Engineer: An arginine on one of the target's strands meets several antibody side chains at once. The target is an ABM domain-containing protein from the Terrabacteria group, and the binder is an antibody Fv.

Target sequence: MIVLVARYVTRPGMADRVEAAVREMITLSRQEEGCLRYEVNRSVERENEFLLYEVYRDEAALEAHRQSPHFRRIVQETIVPLLEQRERQFYRPVTP

Starting design: VH: QVQLQESGPGLVKPSETLSLTCTVSGFSHSYYYIHWVRQAPGKGLEWLGVIGTIGETSYNTPFTSRLTISVDTSKNQFSLKLSSVTAADTAVYYCARITDGAFAHWGQGTLVTVSS VL: EIVLTQSPDFQSVTPKEKVTITCRASQSVSTYLHWYQQKPDQSPKLLIKHASTLESGIPSRFSGSGSGTDFTLTINSLEAEDAATYYCQQSYGVPLTFGQGTKLEIK

Structure prediction before any mutation:
Amino acid sequence: MIVLVARYVTRPGMADRVEAAVREMITLSRQEEGCLRYEVNRSVERENEFLLYEVYRDEAALEAHRQSPHFRRIVQETIVPLLEQRERQFYRPVTP
Amino acid sequence: QVQLQESGPGLVKPSETLSLTCTVSGFSHSYYYIHWVRQAPGKGLEWLGVIGTIGETSYNTPFTSRLTISVDTSKNQFSLKLSSVTAADTAVYYCARITDGAFAHWGQGTLVTVSS
Amino acid sequence: EIVLTQSPDFQSVTPKEKVTITCRASQSVSTYLHWYQQKPDQSPKLLIKHASTLESGIPSRFSGSGSGTDFTLTINSLEAEDAATYYCQQSYGVPLTFGQGTKLEIK
């Protein structure tokens, strides 16, 4: 199980456009068999920031997500040109 | 301060691959984007594409089949490769960074001439 | 693709004159339009961002105005050092695009 946390910082004025794009990305990502969680949050303190919390079954599921048509169309072609920063960090679950 | 510097060979033969490097300094550990822009002699500026420090890219449509932008984070270096070049690819190539929505930081540019 | 058309292409000007350069977008870019100065053999230099915001360190004789499709760069009292080519650039649409440039020369 792979936990991915991402932070987007949009260019000024682009937050609403990025929000619209991530709504579609949420819907499509949650339909992937190996995507166990896909949550997107907009910062209450900083207008142009988003926090993404994603969970994938394994590395193959994460790679399938990155190779998906919706990742290419939405993340690469739509969101990336609207950003000034995109941070991504990986975690392992801690279990009792 | 942010500094960007392009480097690469000044002359490339037709049909070969143009290969450039942008070396970036003055950043903290932030996650940022580097854009590539070119300017043919006596012409205007043309946006080629963008790459983030984690390797995600977006390319201007005419270049999607020939252009590869990559990053080596251990060296703070961003690379551009343009395959199957012709005389039309002769230009000054810039790397640049957007800050607060505009291109506030530019490298000095490097001229690449495509000639037999 | 959003096309930016500048006017004029070229202007020969006398120091101390007021200079106006226009940029017209093929569709609305809201206020996401920026102006750059480029001198020979130099990289572009940001002058104005978001249609009207003066970049830090740029002389106050430079100003910008407009929104939507019609934008103007003004140099209120031209200095000899202002001889350069000026470009508008939009960041509303993808791909990012530039105007064809306006070259200013000193008489």

Analyst: That is target R86, which touches HC Y31, Y33, I54 and E56. HC and LC mark the antibody's heavy and light chains, each numbered sequentially. All the structures and binding effects here come from computational prediction, not laboratory measurement.

Engineer: In what direction, if any, would LC V94L move binding?

Analyst: Sharply downward, the prediction says. In CDR-L3, the valine rests against target P81 on a helix. With leucine, the complex has no reliable arrangement, so I can only infer that the longer side chain fits poorly. The starting design remains the incumbent, our best so far.

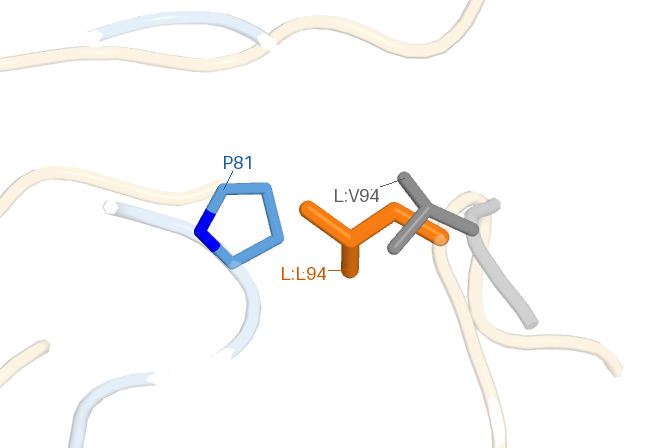
LC V94L beside target P81, overlaid on the earlier pose, with the old side chain gray, the new one orange and the target blue. These views use one predicted model apiece and draw its polar contacts as dashes; the description keeps to bonds found in a majority of the models.

Engineer: Does binding rise after HC Y31L?

Analyst: No, it is predicted to fall steeply. This CDR-H1 tyrosine lies against target R86 and E87, and the leucine candidate cannot be placed with confidence. Leucine may be a poor substitute for a flat ring along that strand.

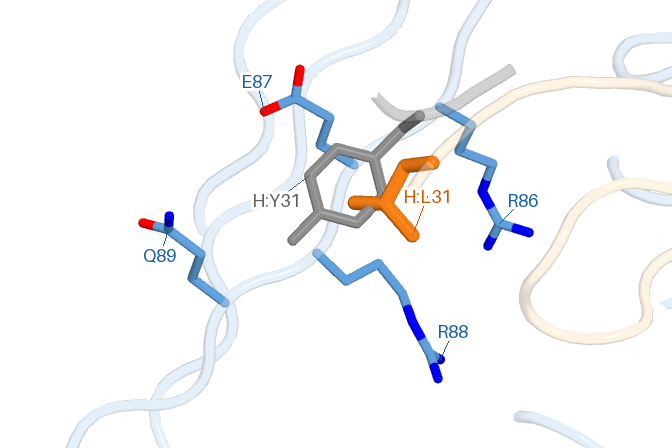
HC Y31L with target R86, E87, R88 and Q89.

Engineer: Does the HC I54D candidate retain less affinity than the incumbent?

Analyst: No, it is predicted to hold more, and becomes the incumbent. The CDR-H2 isoleucine leans on target R86 and R88, whereas aspartate forms a salt bridge with R86. A negative charge plausibly suits these arginines better than a hydrocarbon does. Meanwhile, HC E56 trades its bridge to target R86 for a hydrogen bond to Q76, and LC Y32 gains one to the backbone of target G13.

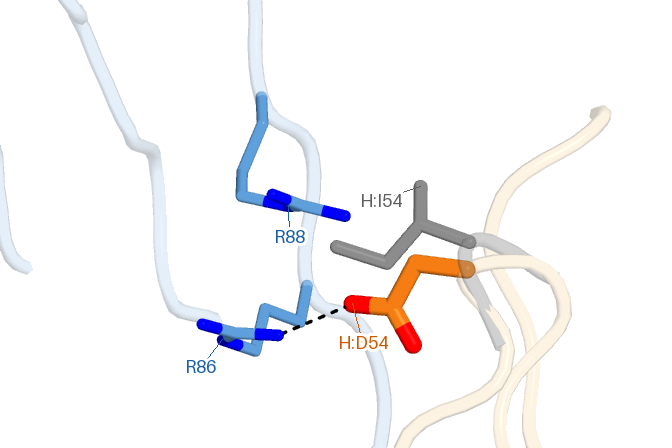
HC I54D with target R86 and R88.

Engineer: Would HC G101Y bind less well than the incumbent?

Analyst: Yes, less well in the model. The CDR-H3 glycine hydrogen-bonds through its backbone to target E84. With tyrosine the antibody sits differently: the new residue touches target Q31, E32 and H70 and bonds backbone to backbone with Q31. The ring may lack room in the original arrangement.

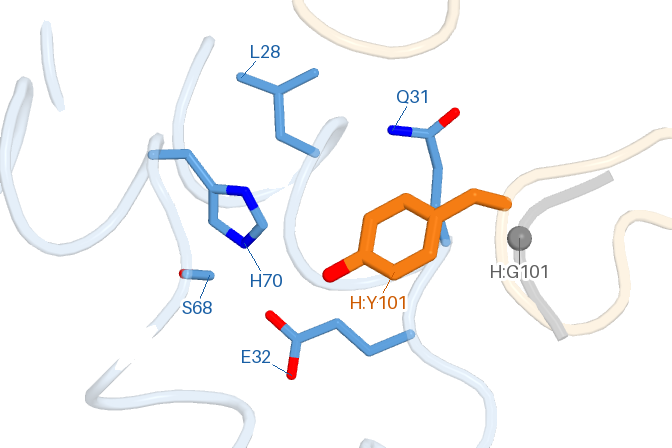
HC G101Y with target Q31, E32 and H70, the old binder overlaid on the new pose.

Engineer: Which way, if at all, would HC E56D move binding?

Analyst: Upward, by prediction, so it carries forward. In the incumbent, this CDR-H2 glutamate bridges to target R66, touches F71 and hydrogen-bonds to Q76. Aspartate keeps the F71 contact and lies against target R86, forming a salt bridge. The shorter acid may position its charge better, although LC Y32 loses its bond to target G13.

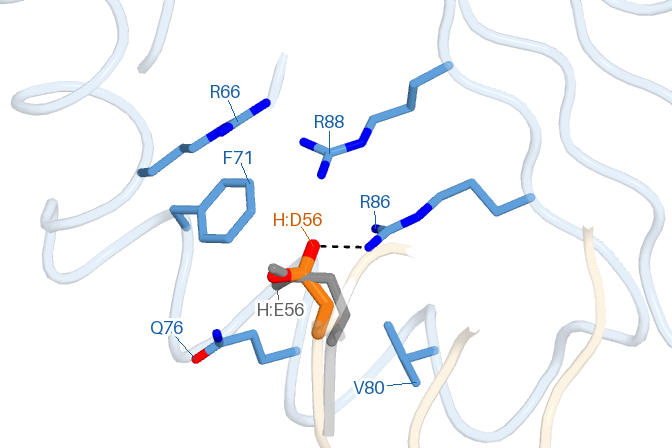
HC E56D with target R66, F71, Q76 and R86.

Engineer: Tell me whether binding rises after HC G101L.

Analyst: No, computed binding falls a long way. Glycine offers its backbone to target E84, while leucine yields no dependable complex. Together with the tyrosine result, that suggests this loop position has little space for a bulky side chain.

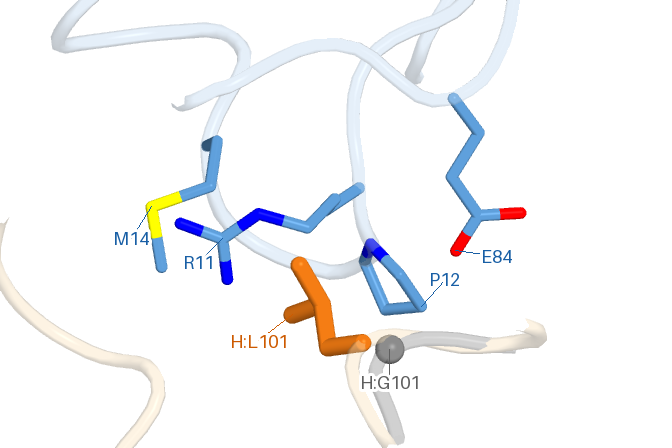
HC G101L overlaid on the earlier pose, with target R11, P12, M14 and E84.

Engineer: Does HC Y31R retain less affinity than the incumbent?

Analyst: Yes, far less is expected. The tyrosine now touches target E87, but arginine leaves the binding arrangement uncertain. Although it could in principle pair with that glutamate, target R86 and R88 are nearby, and its charge or length may be unwelcome.

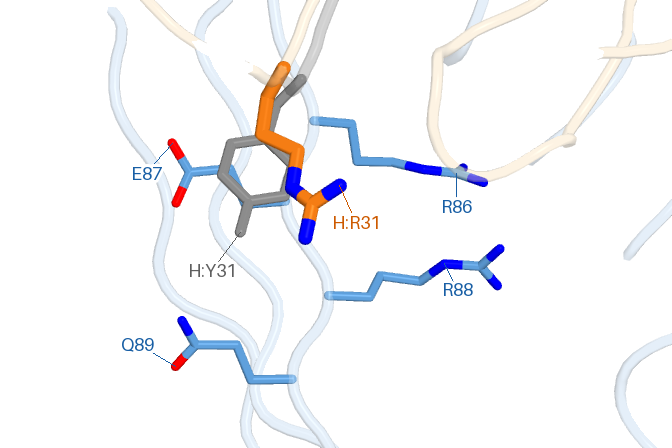
HC Y31R with target R86, E87, R88 and Q89.

Engineer: Would HC Y31N together with HC Y33W bind less well?

Analyst: Yes, much less well, as modelled. HC Y31 touches target E87, and its CDR-H1 neighbor Y33 spreads across target V80, L83, E84, Q85 and R86. The candidate has no trustworthy placement. Tryptophan might disrupt that broad fit, but the two mutations cannot be judged separately.

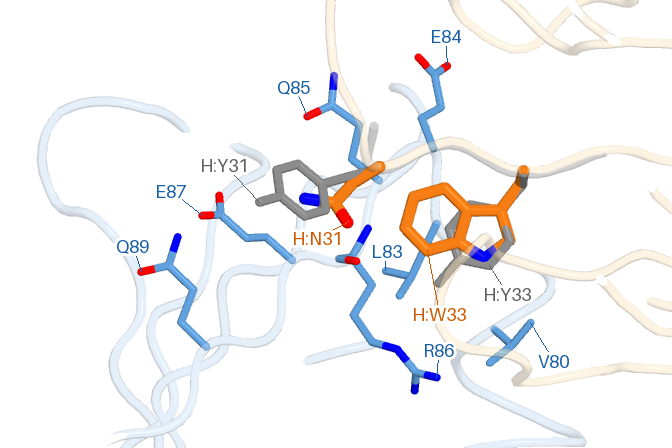
HC Y31N and Y33W overlaid on the earlier pose, with target V80 and L83 through E87.

Engineer: In what direction would HC T57Q with LC S91E move binding?

Analyst: Far downward in the prediction. HC T57 in CDR-H2 only grazes target Q76 and V80, while LC S91 in CDR-L3 hydrogen-bonds to target R11 through both backbone and side chain. No convincing complex emerges for the pair. Glutamate may be too large despite its complementary charge, though either mutation could be responsible.

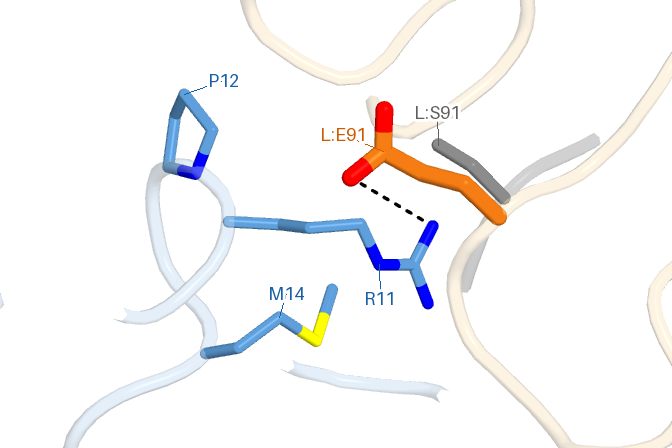
LC S91E with target R11, P12 and M14.

Engineer: Does binding rise after HC D100S plus LC Y32N?

Analyst: No, predicted binding drops heavily. HC D100 in CDR-H3 bonds through its backbone to target E84, and LC Y32 in CDR-L1 covers target G13 and M14. The new contacts are too uncertain to read. Losing the aromatic surface could matter, as could altering the heavy-chain loop.

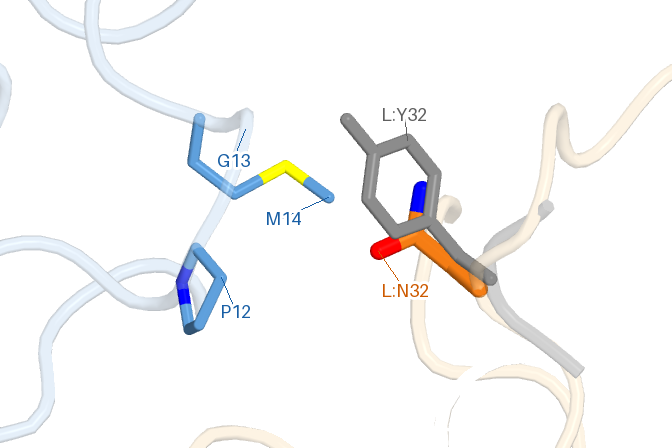
LC Y32N with target P12, G13 and M14.

Engineer: Does HC Y31G retain less affinity than the incumbent?

Analyst: No, it holds more in the model and takes over as incumbent. Tyrosine's contact with target E87 gives way to a hydrogen bond between the glycine backbone and that of target R86. Having no side chain probably lets the loop approach the strand in a way that leucine and arginine do not.

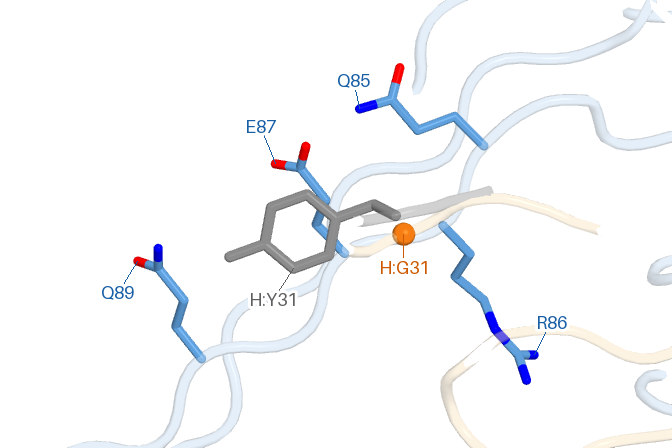
HC Y31G with target Q85, R86, E87 and Q89.

Engineer: Would HC T57D bind less well?

Analyst: No, about as well, by prediction. Aspartate, like threonine, merely brushes target Q76 and V80, so its charge seems to have little to act on. LC Y32 picks up a contact with target P12, without evident benefit. The incumbent keeps threonine.

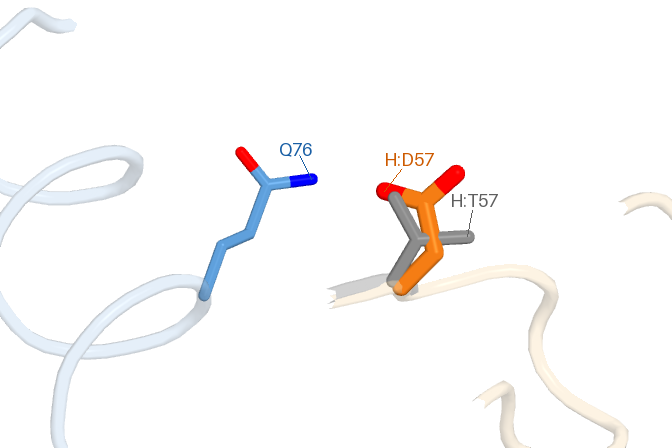
HC T57D with target Q76.

Engineer: Where, if anywhere, would HC D56M move binding?

Analyst: Steeply downward, as computed. In the current incumbent, the aspartate forms salt bridges with target R66 and R86. Methionine preserves the contacts with target F71 and Q76 but loses the bridges and the packing against R86. That suggests nonpolar contact cannot replace the charge here.

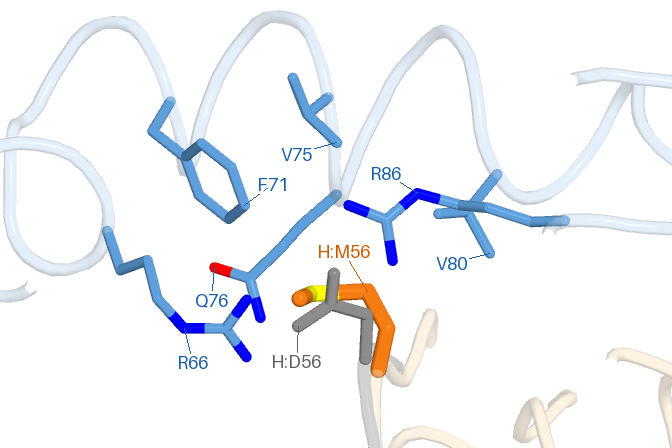
HC D56M with target R66, F71, Q76 and R86.

Engineer: Determine whether binding rises after HC H29S.

Analyst: No, it is predicted to stay about flat. The CDR-H1 histidine touches and hydrogen-bonds to target Q85, while serine makes no consistent contact. The interaction appears dispensable, perhaps because water can satisfy the same groups. The incumbent is unchanged.

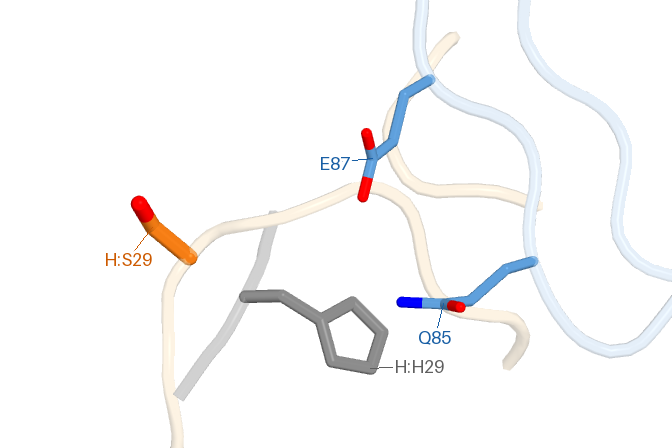
HC H29S with target Q85 and E87.

Engineer: Does HC T99R with LC Y92Q retain less affinity?

Analyst: No, its predicted affinity is higher, and both mutations carry forward. HC position 99 in CDR-H3 skims target E84 before and after. LC position 92 in CDR-L3 keeps its backbone hydrogen bond to target R17. These contacts do not explain the gain, and neither mutation can take the credit alone.

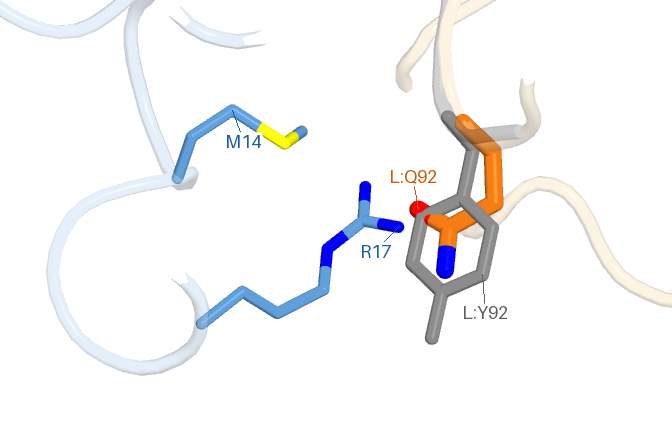
LC Y92Q with target M14 and R17.

Engineer: Would HC G31F bind less well than the incumbent?

Analyst: Yes, far less well, the model indicates. Phenylalanine lies against target Q85 and E87, but the backbone bond to R86 disappears, as does the hydrogen bond from HC H29 to target Q85. The ring plausibly holds the loop away from the strand, so glycine stays.

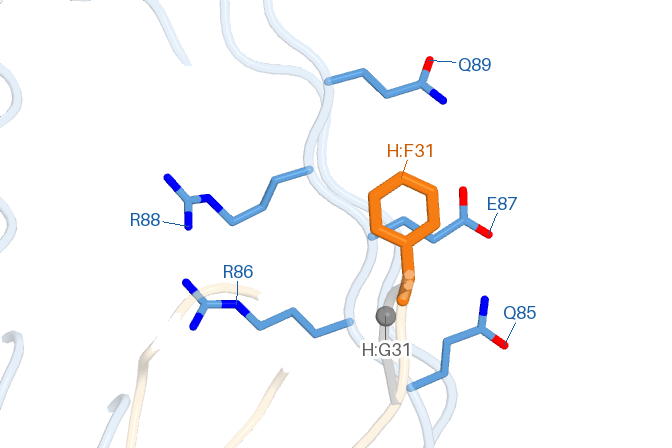
HC G31F with target Q85, R86 and E87.

Engineer: In what direction, if any, would HC H29S move binding on this incumbent?

Analyst: Neither way; predicted binding stays roughly put. Histidine's hydrogen bond and packing with target Q85 shrink to a glancing touch, while HC D54 gains a salt bridge to target R88. These changes may offset each other, or both may matter little. Histidine remains.

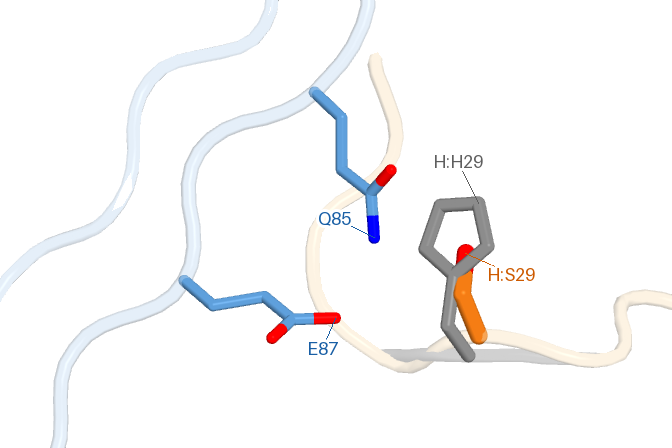
HC H29S beside target Q85 and E87.

Engineer: Which design comes out best overall?

Analyst: The one carrying HC Y31G, I54D, E56D and T99R with LC Y92Q. It is predicted to bind far better than the start, and its interface is modelled with confidence.

Its sequence is: VH: QVQLQESGPGLVKPSETLSLTCTVSGFSHSGYYIHWVRQAPGKGLEWLGVIGTDGDTSYNTPFTSRLTISVDTSKNQFSLKLSSVTAADTAVYYCARIRDGAFAHWGQGTLVTVSS VL: EIVLTQSPDFQSVTPKEKVTITCRASQSVSTYLHWYQQKPDQSPKLLIKHASTLESGIPSRFSGSGSGTDFTLTINSLEAEDAATYYCQQSQGVPLTFGQGTKLEIK

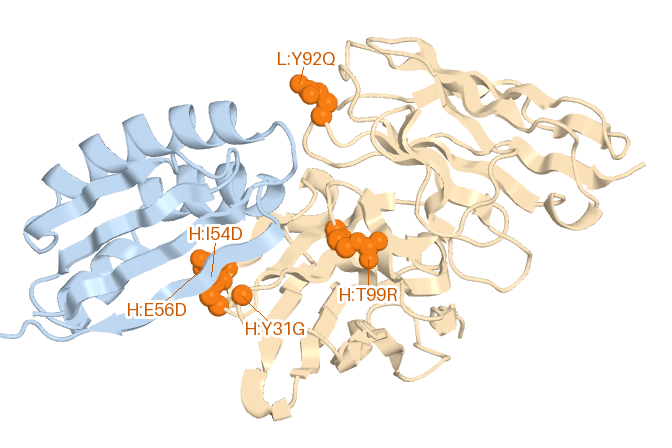
The final complex, with the target pale blue, the binder pale orange and side chains that differ from the start as orange spheres.

Engineer: What does this target want from a binder?

Analyst: The predictions favor short acids and close backbone contact around target R86. Aspartates at HC 54 and 56 pair with its side chain, the latter also reaching target R66, while glycine at HC 31 bonds to its backbone. HC Y33 spans target V80 and L83 through R86, and the backbones of HC D100 and G101 hold target E84.

On the other chain, the favored design sets LC V94 against target P81 and LC Y32 over target G13 and M14, with backbone bonds from LC S91 and Q92 to target R11 and R17, respectively. The case for keeping HC Y33, HC D100, LC Y32 and LC S91 is less certain, since they change only in pairs. Likewise, HC R99 and LC Q92 are supported only together.

The predictions tolerate serine at HC 29 and aspartate at HC 57. They argue against bulky side chains at HC 31 and 101, leucine at LC 94, and hydrophobic residues in place of the acids at HC 54 and 56.